Scientist: What surface does this nanobody cover on its target, elongation factor Tu from Ralstonia?

The target sequence is MKPDAIIKVRFFTTAEGGRNTAVEGQFYACPLFVEGEGQGFDCRLLLEGQRLELGSTYEVPVKFLYREPALSKLAVGKHVLLWEGRDVAKGQVIKIADEP

The starting binder is QVQLVESGGGLVQAGGSLRLSCAASGFTYKIYYMYWYRQAPGKEREWVAAILVGDGSTRYADSVKGRFTISRDNAKNTVYLQMNSLKPEDTAVYYCNVLTRREGGNGEFYWGQGTQVTVSA

Predicted structure:
């Protein structure tokens, strides 16, 4: 699966109000919110079996349900939040894919 | 066969209300999120609201916040969108969508057929 972007993402610790468990497996799917935007963009983090420990920072590929609306609001350096009923991670766009 | 069936659309005057329903059936995977999206003629499909099935947490697009309410009936596997104070700019086909947690394939997001909402001035 080709990613639409790469983000530098940190899942909050449980003490910070984040998840109770690390993120792992092939995908992690959630709504993503872009700084300054009033709508969500459903996405998948493409983990490929990687485990993302809470509190640590990782560079992770992202695929969006609707590529074009999401990419129209992204730019390198933009901040994002991942939502799982509450904000569970913060991130920053480090690369946007040239073509799908 | 998995199915999502939307209902409740129609024609309503500005300021009015409608309640949309989406009944989910045939799913063997855990449903994680349920959503409403909408698509006005000539526009891209846009996210409207989400509900996290596990704890009932909700989130809304700014354009509908305070006017629309997403909710779920756990016993009926049905998601609702209560739309109040409707405006002509809310005119669109409204789509139900669910996300399941599944590796690979296009079975991760499932779409309904949509229901038309038309708000007259």
């Amino acid at each position: 699966m080709k990613p639409d972007a790469i983000i530098k993402v940190r899942f909050f610790t449980t003490a910070e109000g984040g998840r109770n468990t690390a993120v792992e497996g092939q995908f992690y799917a959630c709504p993503l919110f872009v700084e300054g935007e009033g709508q969500g963009f459903d996405c998948r983090l493409l983990l490929e079996g990687q485990r993302l420990e809470l509190g640590s920072t990782y560079e992770v590929p992202v695929k969006f349900l609707y590529r074009e609306p999401a990419l129209s609001k992204l730019a390198v350096g933009k901040h994002v939040l991942l939502w799982e009923g509450r904000d569970v991670a913060k991130g920053q766009v480090i690369k946007i894919a040239d073509e799908p | 066969q998995v199915q999502l069936v939307e209902s409740g659309g129609g024609l309503v005057q500005a300021g009015g209300s409608l309640r949309l329903s989406c009944a989910a059936s045939g799913f063997t995977y855990k449903i994680y999120y349920m959503y409403w999206y909408r698509q006005a003629p000539g526009k891209e499909r846009e996210w409207v609201a989400a509900i996290l099935v596990g704890d009932g947490s909700t989130r809304y697009a700014d354009s509908v916040k305070g006017r629309f309410t997403i909710s779920r009936d756990n016993a009926k596997n049905t998601v609702y969108l209560q739309m109040n104070s409707l405006k002509p700019e809310d005119t669109a086909v409204y789509y139900c969508n669910v996300l399941t947690r599944r590796e690979g394939g296009n079975g991760e997001f499932y779409w309904g057929q949509g229901t038309q909402v038309t708000v007259s001035a």

Colleague: It covers a patch of strands and loops that mixes aromatic, aliphatic and charged side chains. All structures and changes in binding here are predictions, not measurements. Numbering runs sequentially along each chain, without an antibody scheme.

Scientist: Each variant builds on the running best, initially the starting binder. In CDR2, Leu52 rests against the target's Gly85. Does L52P reduce binding?

Colleague: Yes, it reduces predicted binding. The proline touches target Trp83 and Gly85, but binder Tyr33 trades its contacts with target Pro31 and Trp83 for Glu84 and Gly85. The rigid ring may disturb neighbouring packing, and leucine stays.

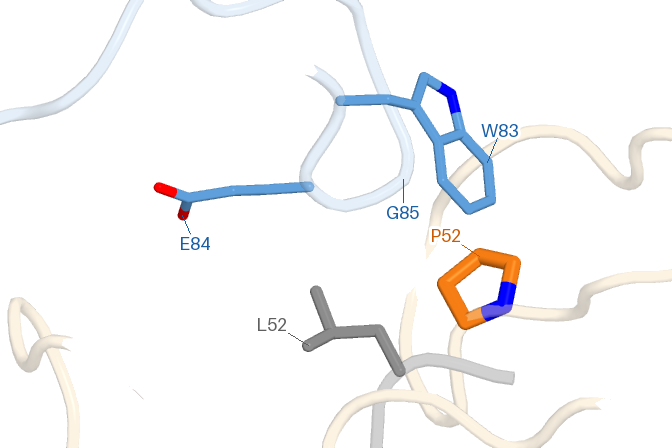
L52P beside target Trp83, Glu84 and Gly85, with the old side chain gray, the new one orange and target residues blue. Here and below, any dashes link polar atoms that lie close in one sampled model; the discussion ignores those that don't recur across predictions.

Scientist: Binder Tyr33 touches target Pro31 and Trp83 and hydrogen-bonds to the latter's backbone, while binder Ser57 meets Trp83 and Gly85. With Y33F and S57Y, does the binder become less sticky?

Colleague: Yes, it is predicted to be far less sticky, and has no reliable placement. The lost hydroxyl at 33 or added bulk at 57 could be responsible.

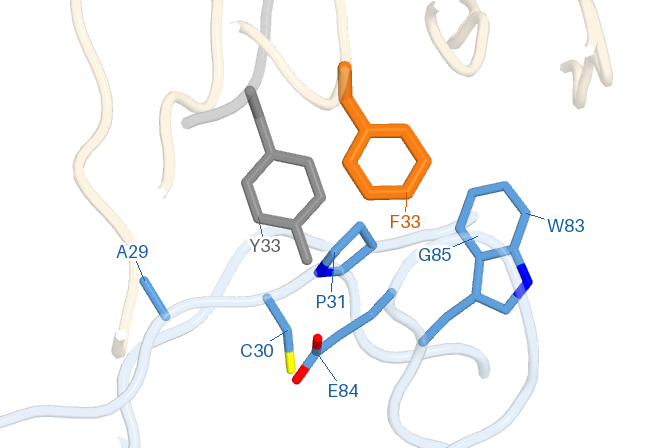
Y33F with target Pro31, Trp83 and Glu84.

Scientist: S57W changes that same serine, and R101K replaces a CDR3 arginine near the target's like-charged Arg19. Would they make the binder better?

Colleague: Probably not; it looks much worse. The bound arrangement is uncertain. Tryptophan may crowd target Trp83 and Gly85, though its effect cannot be separated from the lysine's.

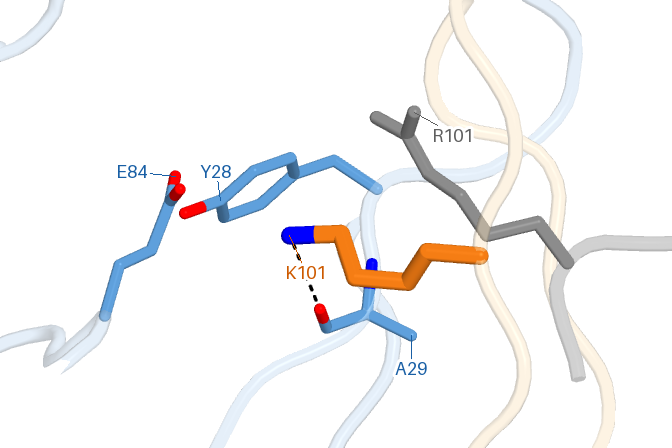
R101K with target Tyr28, Ala29 and Glu84.

Scientist: Like Tyr33, binder Arg59 touches target Trp83. It also meets the target's Phe33 and forms a salt bridge with its Asp87. Can I order Y33D with R59D without worrying about losing binding?

Colleague: No, binding likely drops sharply, and no dependable pose emerges. Both aspartates would offer less packing surface, and the one at 59 may repel Asp87.

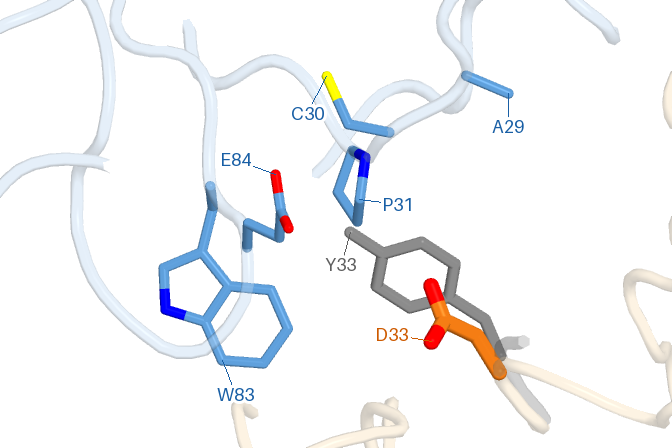
Y33D laid onto the earlier design's pose, with target Pro31, Trp83 and Glu84.

Scientist: R59I also removes that bridging arginine, and G104W enlarges a CDR3 glycine that grazes target Phe27. Does this pair damage the interface?

Colleague: Yes, binding likely suffers badly. The new contacts are unclear, but losing the salt bridge or restricting a flexible loop could explain it.

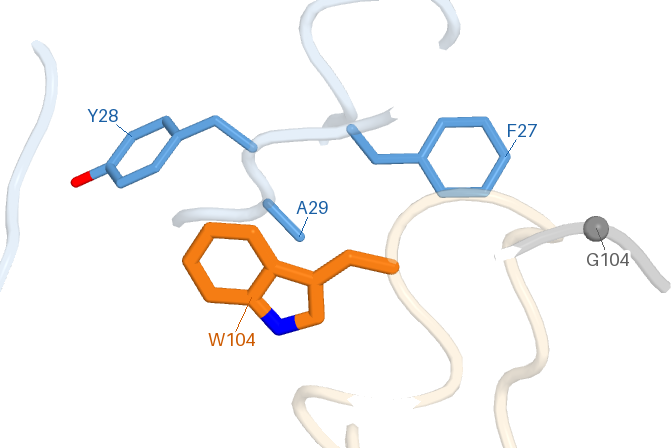
G104W laid onto the earlier design's pose, with target Phe27, Tyr28 and Ala29.

Scientist: In CDR1, Tyr35 lies against target Pro31 and hydrogen-bonds to Asp42. In CDR2, Thr58 only brushes target Trp83. Give me a call on Y35K with T58K: keep, cut, or indifferent?

Colleague: Cut; predicted binding worsens greatly, and the binder cannot be placed with confidence. Lysine might seem a good partner for Asp42, but may be a poor substitute for a ring against Pro31. T58K could also contribute.

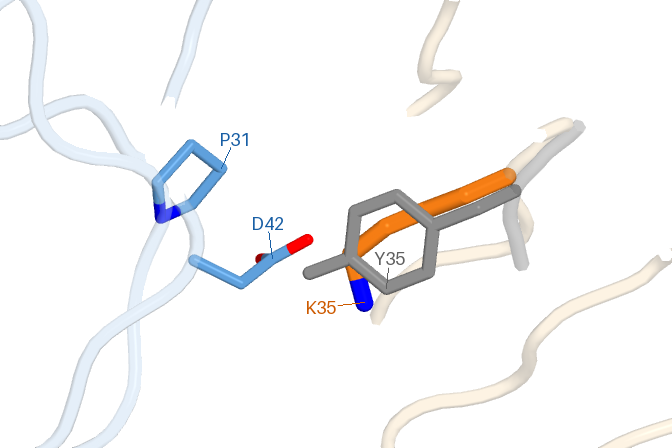
Y35K with target Pro31 and Asp42.

Scientist: Y33F removes the hydroxyl beside target Trp83, now together with F109L, which replaces a CDR3 ring touching target Asp42 and Leu65. Do they reduce binding?

Colleague: Yes, computed binding falls. The binder's Phe33 touches target Pro31, Trp83 and Glu84 without the hydrogen bond, and Leu109 retains only Leu65. These losses may outweigh new bonds from binder Asn106 to the target backbone. The starting design remains the running best.

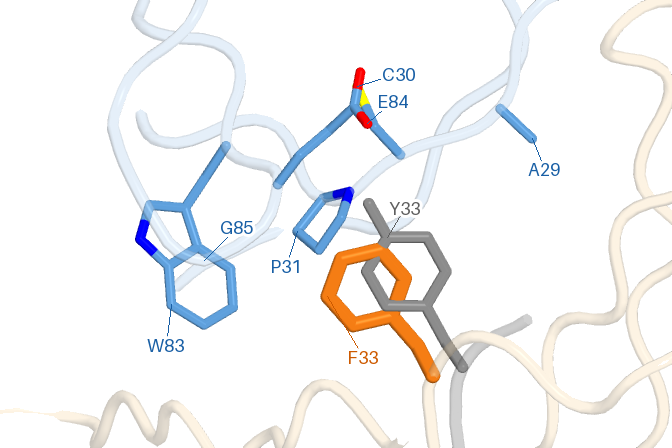
Y33F with target Pro31, Trp83, Glu84 and Gly85.

Scientist: In CDR1, Tyr32 hydrogen-bonds to target Glu84. With Y32F plus F109Y, which adds a hydroxyl to the ring by target Asp42 and Leu65, does the binder become less sticky?

Colleague: No, it is predicted to become stickier, making this the running best. Phe32 has no stable target contact, while Tyr109 keeps its partners and adds target Arg44. Binder Arg101 also no longer sits near target Arg19. Better packing or less repulsion may help, but neither mutation can take sole credit.

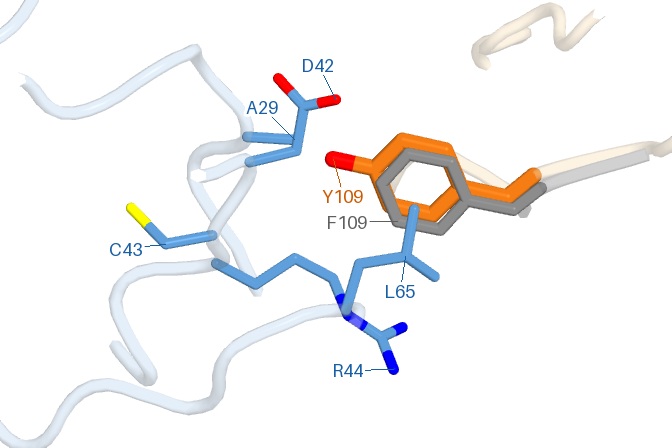
F109Y with target Asp42, Arg44 and Leu65.

Scientist: Binder Tyr33 now touches target Cys30, Pro31 and Trp83, and Asn106 in CDR3 touches target Phe27. Would Y33I with N106D make the binder better?

Colleague: Probably not; it looks worse. Asp106 still meets Phe27, but Ile33 reaches only Pro31, suggesting that a short, branched side chain cannot span this patch.

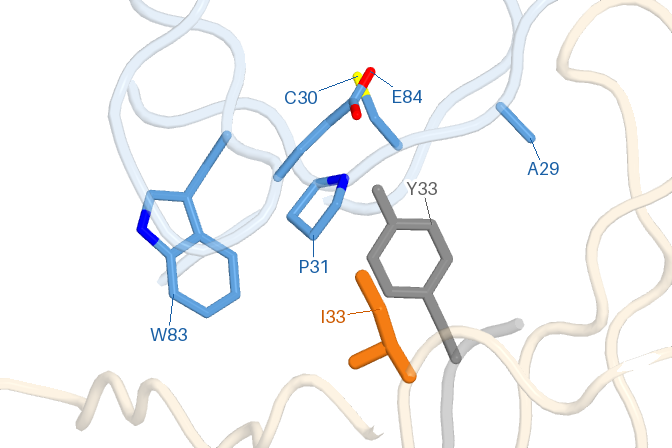
Y33I with target Cys30, Pro31 and Trp83.

Scientist: Binder Ser57 sits against target Trp83 and Gly85, and Leu99 in CDR3 against target Ala29. Can I safely order S57T with L99I?

Colleague: No, binding likely drops steeply, with no trustworthy pose. These mutations look conservative, but both add branching next to the backbone, where space may be tight.

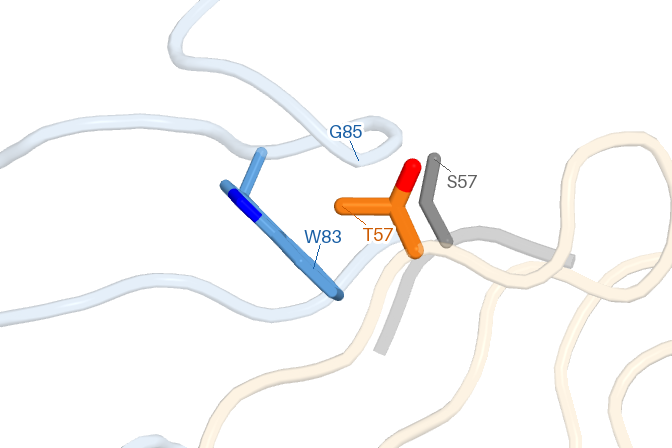
S57T with target Trp83 and Gly85.

Scientist: Phe32 in CDR1 has no lasting contact with the target. Can you tell me whether F32D damages the interface?

Colleague: It likely benefits binding, and joins the running best. Asp32 has no steady partner either, so direct contacts don't explain the gain. The effect may be indirect: binder Ser57 and Gly104 gain hydrogen bonds to the backbones of target Gly85 and Phe27, respectively, although binder Glu103 approaches the target's like-charged Glu84.

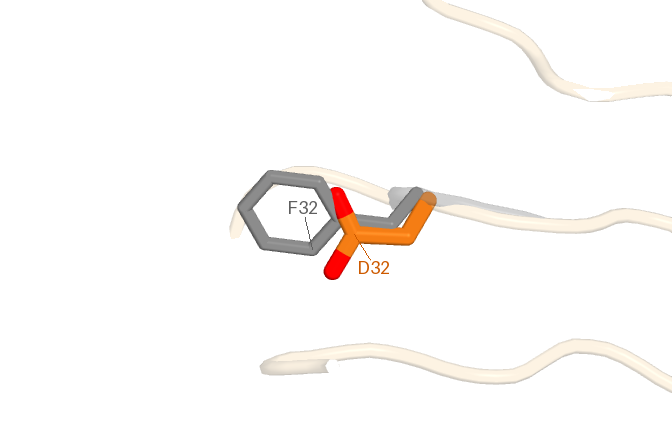
F32D, with no target residue close enough to draw.

Scientist: Binder Ser57 now bonds to target Gly85, and binder Tyr35 still touches target Pro31 and bonds to Asp42. Y35L with S57T: keep, cut, or indifferent?

Colleague: Cut; modelled binding is far worse. The binder shifts, Leu35 hardly reaches Asp42, and Thr57 has no stable contact. Binder Tyr33 also loses its bond to target Trp83. Either the missing ring or the added branch could unseat the binder.

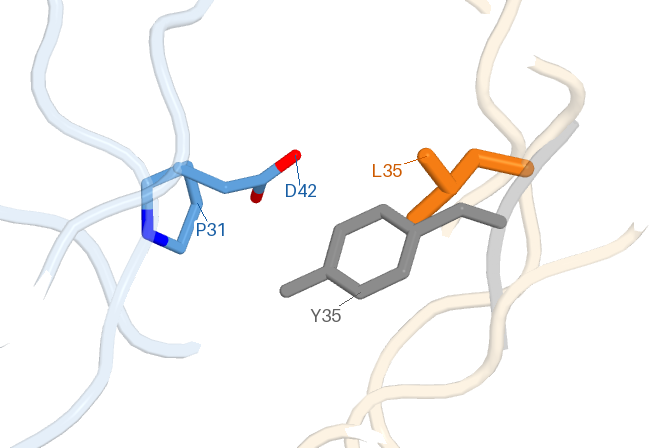
Y35L with target Pro31 and Asp42.

Scientist: Arg102 in CDR3 forms a salt bridge with target Glu84 and a backbone hydrogen bond with target Ala29, but lies near the positive Arg19. Does R102F reduce binding?

Colleague: Yes, it greatly reduces predicted binding. Phenylalanine finds no steady partner, and neighbouring Glu103 loses its salt bridge to target Arg19. The arginine probably anchors this stretch of loop, so it stays.

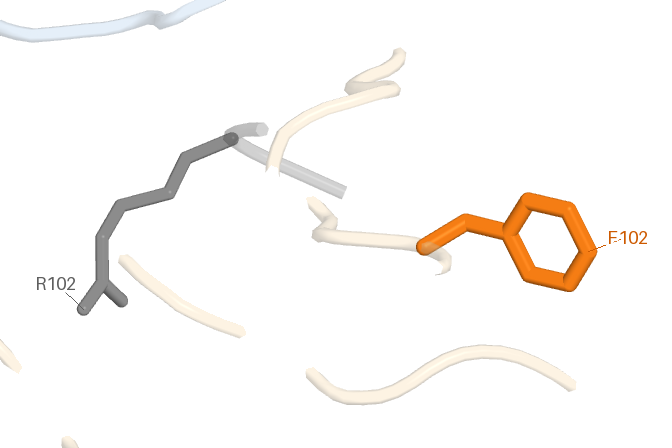
R102F with the old binder laid onto the new pose and no target residue close enough to draw.

Scientist: Binder Tyr109 rests against target Asp42 and Leu65. With Y109I, does the binder become less sticky?

Colleague: Yes, much less sticky, by prediction. Isoleucine touches target Arg44 and Leu65 but misses Asp42, and binder Ser57 and Arg102 lose their hydrogen bonds to the target backbone. The ring may both cover Asp42 and help position CDR3.

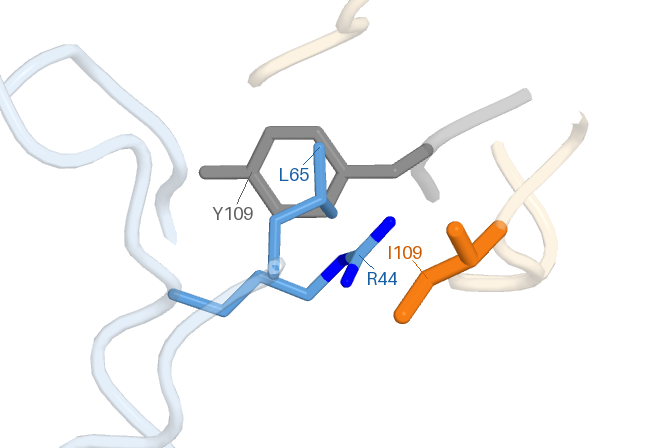
Y109I with target Arg44 and Leu65, the old binder laid onto the new pose.

Scientist: Y35F removes the hydroxyl that bonds to target Asp42, and G107S changes a CDR3 glycine skimming target Arg44. Would they make the binder better?

Colleague: Probably, yes, and this variant becomes the running best. Phe35 still lies against target Pro31 and Asp42, while binder Trp47 gains a hydrogen bond to Asp42. Ser107 touches target Phe27 and bonds through its backbone to Arg44. The ring at 35 seems to matter more than its hydroxyl, though the gain could come from either mutation.

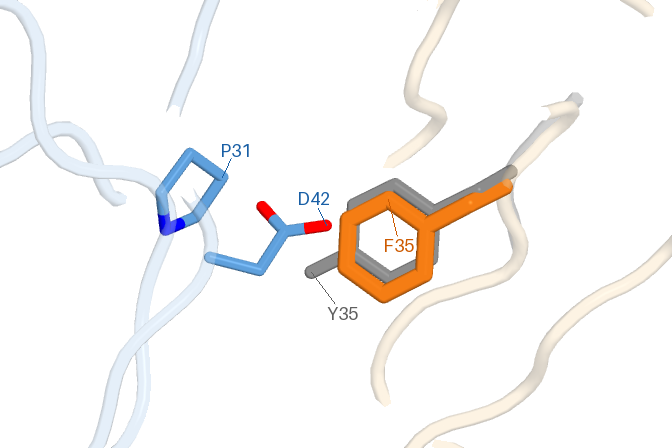
Y35F with target Pro31 and Asp42.

Scientist: Binder Arg102 still holds target Ala29 and Glu84, and binder Gly104 pairs backbone to backbone with target Phe27. Can I order R102G with G104D without losing binding?

Colleague: No, binding likely drops a long way. Neither new residue keeps a stable contact, and binder Glu103 loses its bridge to target Arg19. Removing the arginine may release the loop, and aspartate may disfavor the backbone shape that glycine allows.

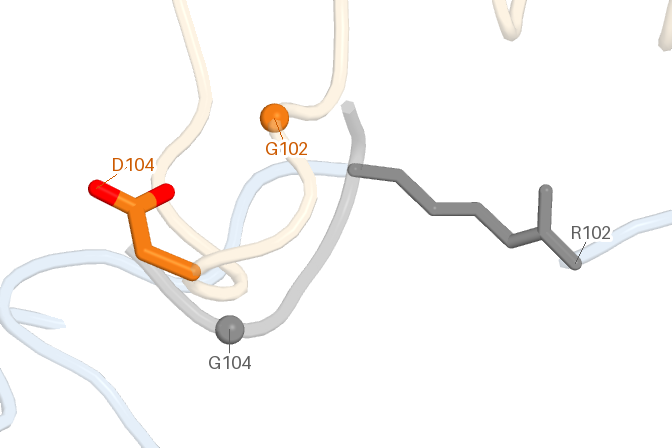
R102G and G104D with the old binder laid onto the new pose and no target residue close enough to draw.

Scientist: Which design is best overall?

Colleague: The one carrying Y32D, Y35F, G107S and F109Y, which is predicted to bind far better than the start and has a confidently modelled interface.

Its sequence is QVQLVESGGGLVQAGGSLRLSCAASGFTYKIDYMFWYRQAPGKEREWVAAILVGDGSTRYADSVKGRFTISRDNAKNTVYLQMNSLKPEDTAVYYCNVLTRREGGNSEYYWGQGTQVTVSA

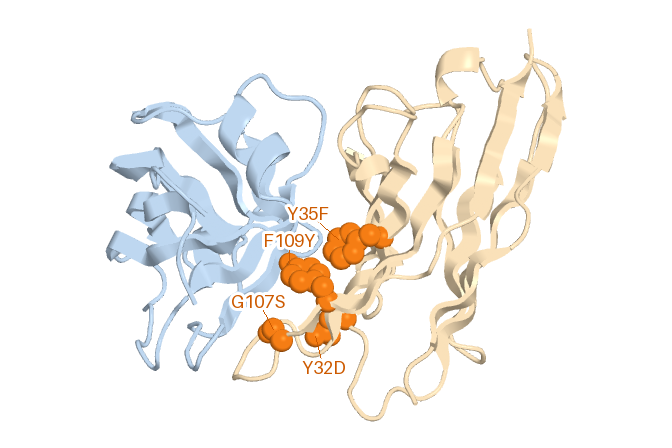
The final complex, with the target pale blue, the binder pale orange and side chains that differ from the start as orange spheres.

Scientist: What does this target want from a binder?

Colleague: The predictions favor aromatic rings on the binder: Tyr33 against target Pro31 and Trp83, Phe35 against Pro31 and Asp42, and Tyr109 against Asp42, Arg44 and Leu65. They favor arginines at binder positions 59 and 102, paired with target Asp87 and Glu84. Small residues suit 57, 104 and 107, leucine is preferred to proline at 52, and aspartate to phenylalanine at 32. The framework's Tyr37, Arg45, Trp47 and Trp111 also carry the interface, around target Asp42, Leu65 and Tyr66, although no variant tests them.

The clearest things to avoid are phenylalanine at 102 and isoleucine at 109, each costly alone. With less certainty, because those mutations come in pairs, the predictions also argue against replacing the binder's Tyr33 or Arg59, removing the ring at 35, or enlarging Ser57 or Gly104.